# A minibinder and its interface with a putative restriction endonuclease domain

Our target is a putative restriction endonuclease domain-containing protein from Actinomycetota.

Target sequence: MIAVPERLLTLGEWDALPKGGSHRCELVGGVPLVVPRPAPIHQRVAYRLTGLLEAHLPEEFAAFGDVEVVVNPVHPATLRAPDVVVVPSRPTDEYPARFSADEVLLAVEIVSPGTGRTDRVTKPAEYADAGIPHYWLVDLDAPASLDAFTLVDGDYEHVAGGSGKVRVLSPFTITVDLAELIRN

Starting binder: MDFPEAMKNTEAYKEYKRLFLEGKLPDDTLFPLKLPNGLIVAVEMGDLVKGGKEFRDMVVEAFKDYNQ

Folding the sequences together gives this model.
């Protein structure tokens, strides 16, 4: 009974919800999940990481922050808004309302202290089931860290990680300097 | 009517809050809330317990215009 609502929302009902700007909202198995707006340092890291990816991605890919991804379209659906996503680039006048998980090359989640189980267990399982090839977890607990995972035979395998400067070879070669993401 | 006091399952909230305060539930444990307008949303226990009235008011305000 716990966490079982009286009614599960369809995707159409989700789209019709008036959603204010003072919070973040995802749809998890037909139930709106409401969380507070992320702290400024979380937003800084997301913004800087999006820019770093844009600077190093092949031109056929683009990075976005806080856009919706349909992780499971089957009712009761799941939509997530990863902190950063990498998708195929397209003409600017062809923006979708949201991305399908099968378009997502990389999903990134940035974890604040004390709130990481969703980002370490729940979301990776959802993203793996949806076939998202790459997942990064950025943890802001000191010392800040990045862990990169690649989907292999249905499971995420750890392929890179650490604190300081983290070199990732897939889906493309990039060095992430965590100090530069968080500095004043 | 306040959020937690209006919920059908007040005893479940009391039990979850107790477990949370005892350190037995992760901060991101989901809990269902029924808003005054009838919409049911999920929130994380960490936000619900630590954010108190301010958090609950934010959630209600976010969906106040929902027409059930």
């Amino acid at each position: 009974m716990i966490a079982v609502p009286e009614r599960l929302l369809t995707l159409g009902e989700w789209d019709a919800l008036p959603k204010g700007g003072s919070h973040r909202c995802e749809l998890v198995g037909g139930v709106p999940l409401v969380v507070p707006r992320p702290a400024p340092i979380h937003q800084r890291v997301a913004y800087r990481l999006t820019g770093l990816l844009e600077a190093h991605l092949p031109e056929e890919f683009a990075a976005f922050g806080d856009v919706e991804v349909v992780v499971n379209p089957v009712h009761p659906a799941t939509l997530r808004a990863p902190d950063v996503v990498v998708v195929p680039s397209r003409p600017t006048d062809e923006y979708p309302a949201r991305f399908s998980a099968d378009e997502v090359l990389l999903a990134v989640e940035i974890v604040s202290p004390g709130t990481g189980r969703t980002d370490r267990v729940t979301k990776p399982a959802e993203y793996a089931d949806a076939g998202i090839p790459h997942y990064w977890l950025v943890d802001l607990d000191a010392p800040a860290s990045l862990d990169a995972f690649t989907l292999v035979d249905g499971d995420y395998e750890h392929v890179a990680g650490g604190s300081g400067k983290v070199r990732v070879l897939s889906p493309f070669t990039i060095t992430v300097d965590l100090a530069e993401l968080i500095r004043n | 009517m306040d959020f937690p006091e209006a919920m059908k399952n007040t005893e479940a909230y009391k039990e979850y809050k107790r477990l949370f305060l005892e350190g037995k539930l992760p901060d991101d444990t989901l809990f269902p809330l029924k808003l005054p307008n009838g919409l049911i949303v999920a929130v994380e226990m960490g936000d619900l317990v630590k954010g108190g009235k301010e958090f609950r008011d934010m959630v209600v305000e976010a969906f106040k215009d929902y027409n059930q």

Every structure and binding effect here is computed, and it would take experiments to confirm them.

## Strand 2 and helix 4

We begin with two replacements in the binder, p.Asp28Ser and p.Ala42Phe. Together they seem to hurt predicted binding. In the starting design, Asp28 reaches from a loop to hydrogen-bond with target Arg117 and Thr118. Ala42, on strand 2, pairs its backbone with target Pro32 and Val34 and rests against Leu33 between them.

The variant cannot be placed reliably on the target. Serine may be too short for the loop's bonds, or phenylalanine may crowd the paired strands, but we cannot separate the two. The starting design remains our incumbent, the best so far.

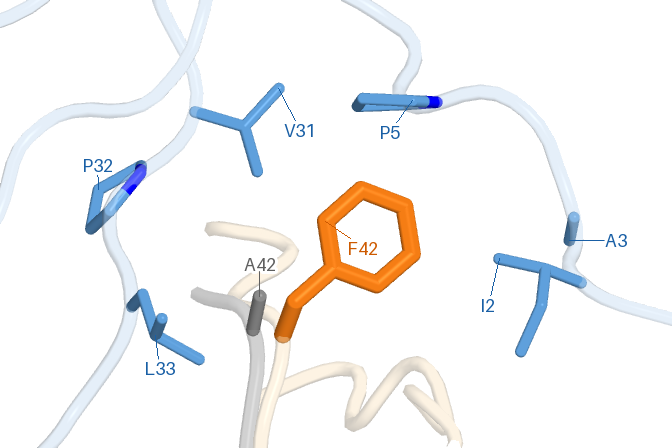
The p.Ala42Phe site, with the old side chain in gray, the new one in orange, and target residues including Val31, Pro32 and Leu33 in blue. In every panel, a dashed line is a polar contact in that particular model; the text follows the consensus of the predictions, so the two can differ.

Next comes p.Phe55Leu, on helix 4, and its likely effect is weaker predicted binding. Phe55 only grazes target Val34 and Pro36, yet with leucine there is no dependable bound structure. Perhaps the ring fills space that a smaller hydrophobic group cannot. We keep the phenylalanine.

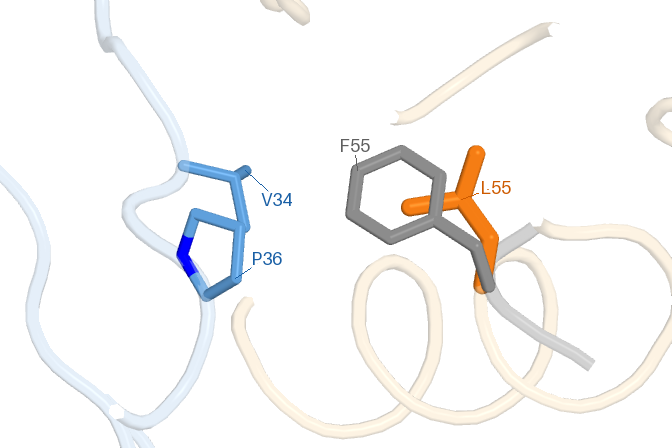
The p.Phe55Leu site beside target Val34 and Pro36.

For p.Asp65Glu, farther along that helix, the computed binding call is essentially unchanged from the incumbent. Aspartate has no lasting partner, while glutamate, one methylene longer, reaches target Pro18. That added contact brings no clear benefit, and the replacement is left behind.

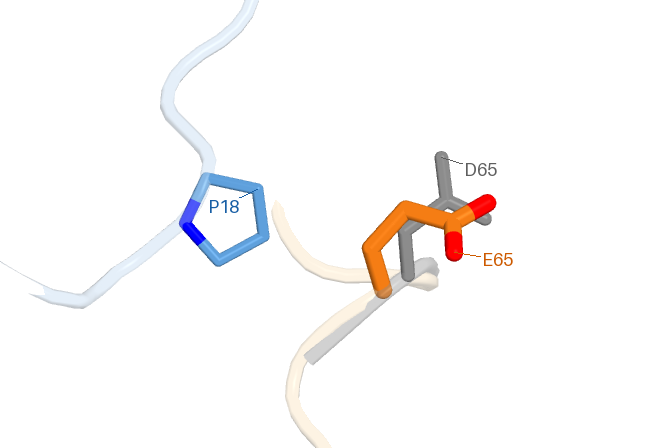
The p.Asp65Glu site with target Pro18.

Now take p.Ala42Ser with p.Tyr66Phe. This pair seems to help predicted binding. Ser42 preserves the backbone hydrogen bonds to target Pro32 and Val34, along with the contact with target Leu33. On helix 4, Phe66 stays against target Leu17 but gives up tyrosine's hydrogen bond to target Arg7.

So we have an improvement with no new contact to explain it. A plain ring may suit those hydrophobic surroundings better, though the serine could equally be responsible. Both replacements enter the new incumbent.

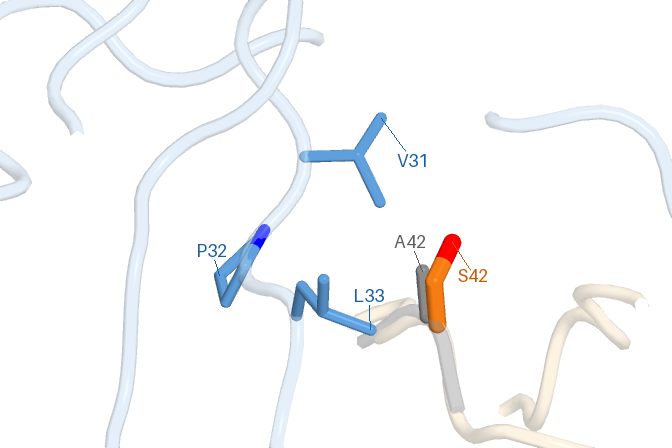
The p.Ala42Ser site alongside target Val31, Pro32 and Leu33.

## Charged side chains around the interface

Our next variant combines p.Met58Asp and p.Asp65Leu, and the expected effect is that binding gets stronger. Met58, on helix 4, lies against target His23. Aspartate retains that contact and adds a salt bridge to target Arg37, while Leu65 settles onto target Pro18, which Asp65 did not steadily touch.

Elsewhere, binder Asp28 gains a hydrogen bond to target Thr122, binder Glu54 meets target Arg37, and binder Glu61 meets target Gly21. An acid beside arginine and a hydrocarbon beside proline both make chemical sense, so we credit the pair. This becomes the incumbent.

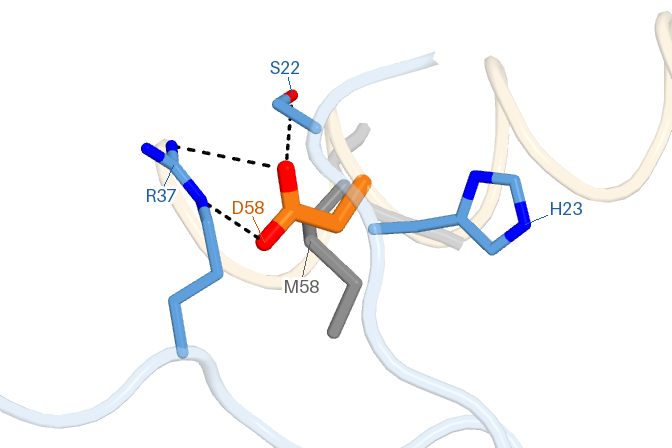
The p.Met58Asp site with target Ser22, His23 and Arg37, the old binder superimposed on the new pose.

With p.Lys34Glu, a charge reversal on strand 1, predicted binding is about level with the incumbent. Lys34 forms a salt bridge with target Glu6 in the starting design, but by now it has no stable partner, and glutamate finds none either. That may be why the charge matters so little. Binder Glu61 loses a hydrogen bond to target His23, and binder Leu65 loses touch with target Pro18, at no evident cost. Lys34 stays.

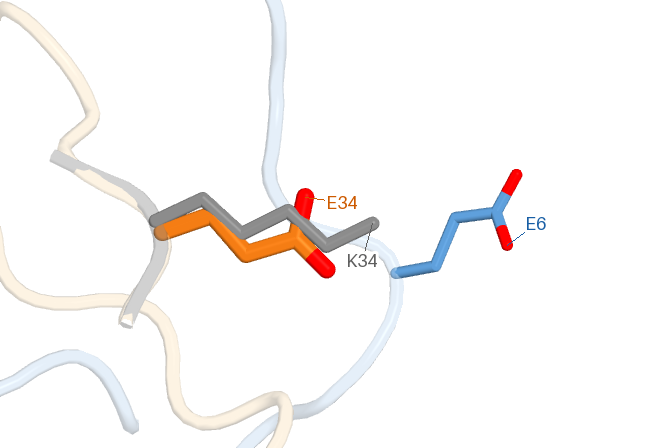
The p.Lys34Glu site and target Glu6.

## The target-facing side of helix 4

Consider p.Phe55Tyr together with p.Phe66Asp. They seem to hurt predicted binding severely. In the incumbent, Phe55 lies across target Val34, Val35 and Pro36, and Phe66 covers target Leu17 and Cys25. The variant yields no trustworthy complex. Both replacements bring polar groups to nonpolar surfaces, where shedding water is probably costly, but either could dominate the loss. We carry neither forward.

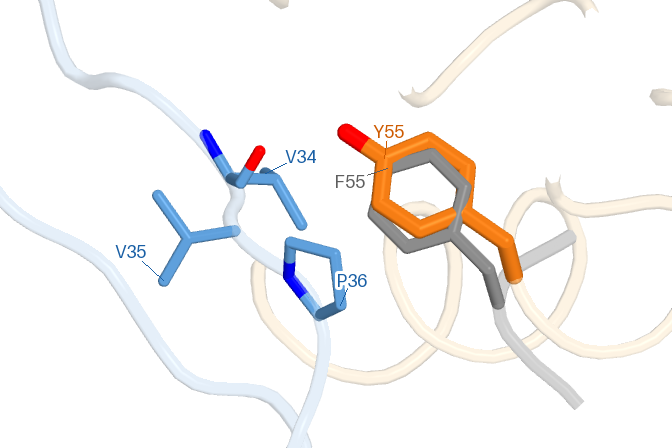
The p.Phe55Tyr site with target Val34, Val35 and Pro36, the variant superimposed on the earlier design's pose.

The expected effect of p.Ala62Asn, on its own, is that binding gets much weaker. Alanine's methyl group sits against target His23, and with asparagine the binder has no convincing placement. We can infer that the helix approaches too closely here to accept a larger, polar side chain. The incumbent stands.

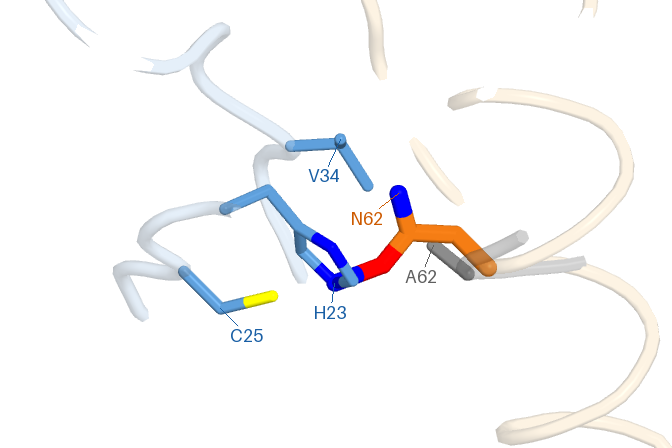
The p.Ala62Asn site among target His23, Cys25 and Val34.

For p.Glu54Tyr with p.Ala62Ser, the computed call is greatly weakened binding relative to the incumbent. Glu54 has a salt bridge to target Arg37 that neutral tyrosine cannot reproduce, and serine adds a hydroxyl where alanine meets target His23. With no reliable structure, we cannot divide the blame. A preference for a nonpolar group at position 62 would fit both asparagine and serine, but the lost charge might suffice here. Both are dropped.

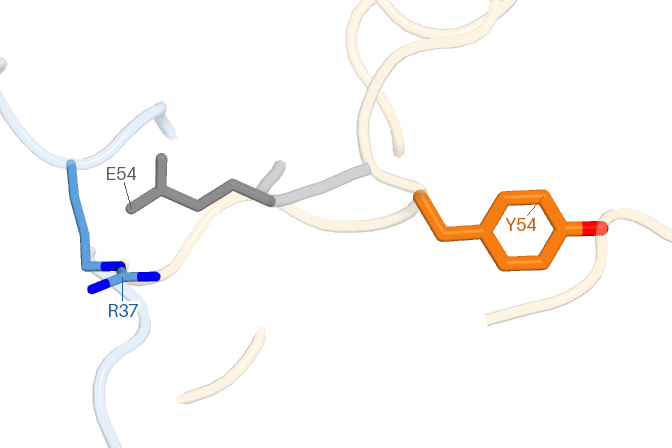
The p.Glu54Tyr site near target Arg37, with the variant overlaid on the earlier design's pose.

Now p.Phe66Ala, alone: it seems to do great harm to predicted binding. The ring that spans target Leu17 and Cys25 shrinks to a methyl group, and the bound arrangement becomes uncertain. Because alanine brings no charge and is comfortable in a helix, lost hydrophobic bulk is the likeliest reason. That also fits the earlier aspartate variant. We retain Phe66.

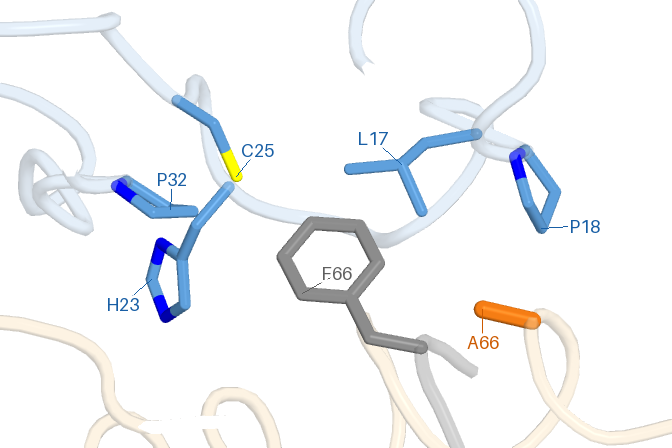
The p.Phe66Ala site with target residues including Leu17, Pro18 and Cys25.

Next we have p.Asp58Glu and p.Leu65Ile, whose likely effect is weaker modelled binding. Locally, things look reasonable. Glu58 keeps the salt bridge to target Arg37 and adds a hydrogen bond to its backbone, while Ile65 touches target His23 as well as Pro18. Binder Glu61 and Ala62 also gain contacts, with target Ser22 and Val34 respectively.

But look farther away. Binder Glu54 loses its salt bridge to target Arg37, and binder Ser42 loses its backbone bond to target Pro32. The longer acid or the differently branched isoleucine may shift the fit of the whole binder. We stay with the incumbent.

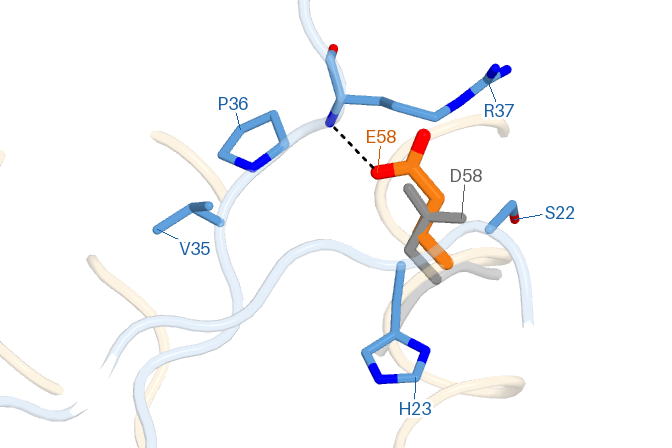
The p.Asp58Glu site with target residues including Ser22, His23 and Arg37.

## Helix 1 and the edge near target Pro18

For p.Pro4Phe, the computed binding call is an improvement over the incumbent. Neither residue makes a persistent contact with the target, so the contacts do not explain this result. Replacing proline might steady helix 1, or the ring might improve the binder's own packing, but those are guesses. Phe4 joins the incumbent.

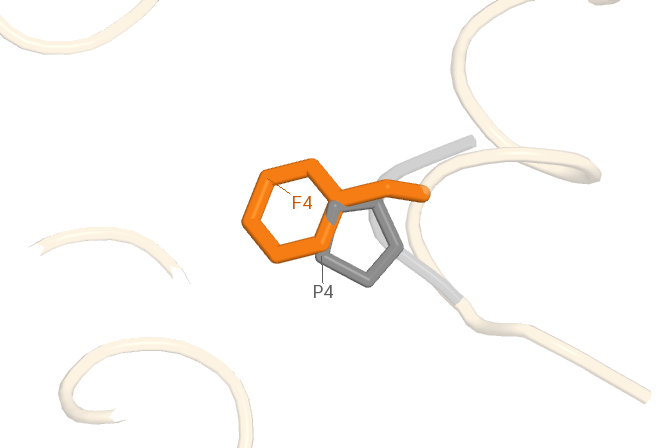
The p.Pro4Phe site, with no target residue near enough to draw.

The combination of p.Gly51Asp and p.Leu65Glu seems to hurt predicted binding badly. Gly51 sits in a loop with no regular target partner, and Leu65 leans on target Pro18. No credible complex emerges for the variant. Glycine allows backbone angles that other residues resist, so the loop may be strained, although this pair alone cannot exclude the new charge at position 65. Neither is kept.

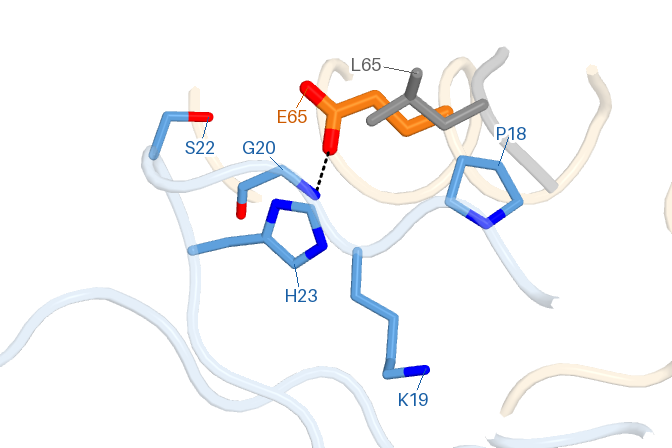
The p.Leu65Glu site with target Pro18, Lys19, Gly20, Ser22 and His23.

Pair p.Leu65Glu with p.Met7Leu instead, and binding is expected to get neither stronger nor weaker. Position 7, on helix 1, has no consistent target contact before or after. Glu65 still touches target Pro18, and now also meets target His23 and hydrogen-bonds to the backbone of target Gly21. Glutamate therefore looks tolerable here. That points to p.Gly51Asp as the trouble in the previous variant, unless Leu7 is compensating. The incumbent is unchanged.

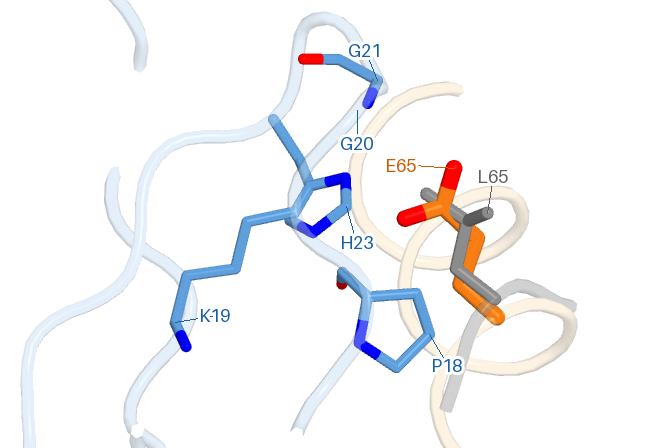
The p.Leu65Glu site with target Pro18, Lys19, Gly20, Gly21 and His23.

With p.Phe4Tyr and p.Leu65Asp, predicted binding is weakened relative to the incumbent. Tyr4, like Phe4, has no lasting hold on the target. Asp65 touches target Pro18 and His23, while binder Glu61 loses a hydrogen bond to that histidine. The same bond disappears harmlessly with p.Lys34Glu, so it is hardly a full explanation. Aspartate's smaller nonpolar surface may matter, as may the hydroxyl at position 4. We adopt neither.

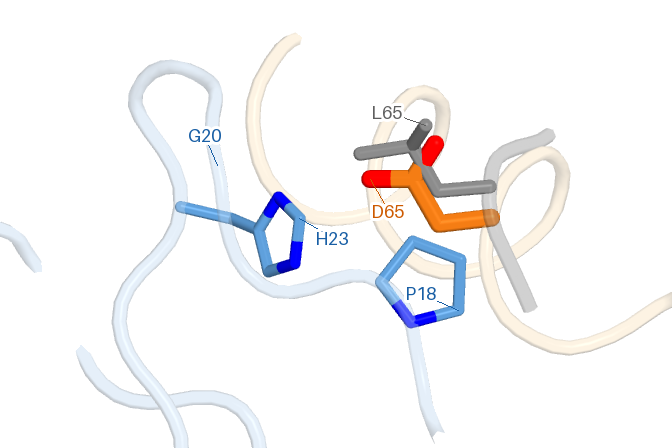
The p.Leu65Asp site with target Pro18, Gly20 and His23.

## The whole interface

The best design overall is the incumbent established by p.Pro4Phe, which also carries p.Ala42Ser, p.Met58Asp, p.Asp65Leu and p.Tyr66Phe. Its predicted binding is far better than the starting design's, and its interface is modelled with confidence.

Final binder: MDFFEAMKNTEAYKEYKRLFLEGKLPDDTLFPLKLPNGLIVSVEMGDLVKGGKEFRDDVVEAFKLFNQ

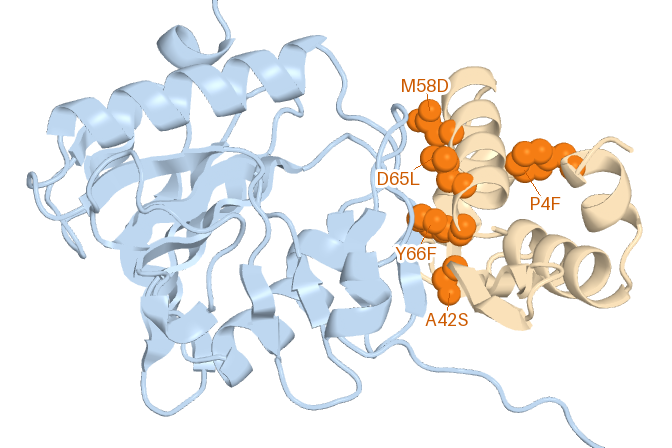
The final complex, with the target in pale blue, the binder in pale orange, and side chains that differ from the start as orange spheres.

So what does this target want? The predictions favor a binder strand paired with the backbone of target Pro32 and Val34, with a small residue such as serine or alanine at binder position 42. Beside it, they favor a helix with a closely fitted hydrophobic face: Phe55 over target Val34 to Pro36, a compact Ala62 against target His23, and Phe66 on target Leu17 and Cys25.

Around that face, the favored design uses acids. Binder Glu54 and Asp58 share target Arg37, binder Asp28 pairs with target Arg117, and binder Glu61 hydrogen-bonds to target Ser22 and His23, though none of these is tested alone. Binder position 65 is more forgiving, accepting leucine or glutamate beside target Pro18. Away from the interface, the predictions prefer phenylalanine to proline at position 4 and probably favor keeping Gly51.

They argue against shrinking either aromatic ring on helix 4 or putting a larger, polar residue at position 62. They also advise caution with conservative replacements that gain local contacts while disturbing the strand pairing or the shared hold on target Arg37.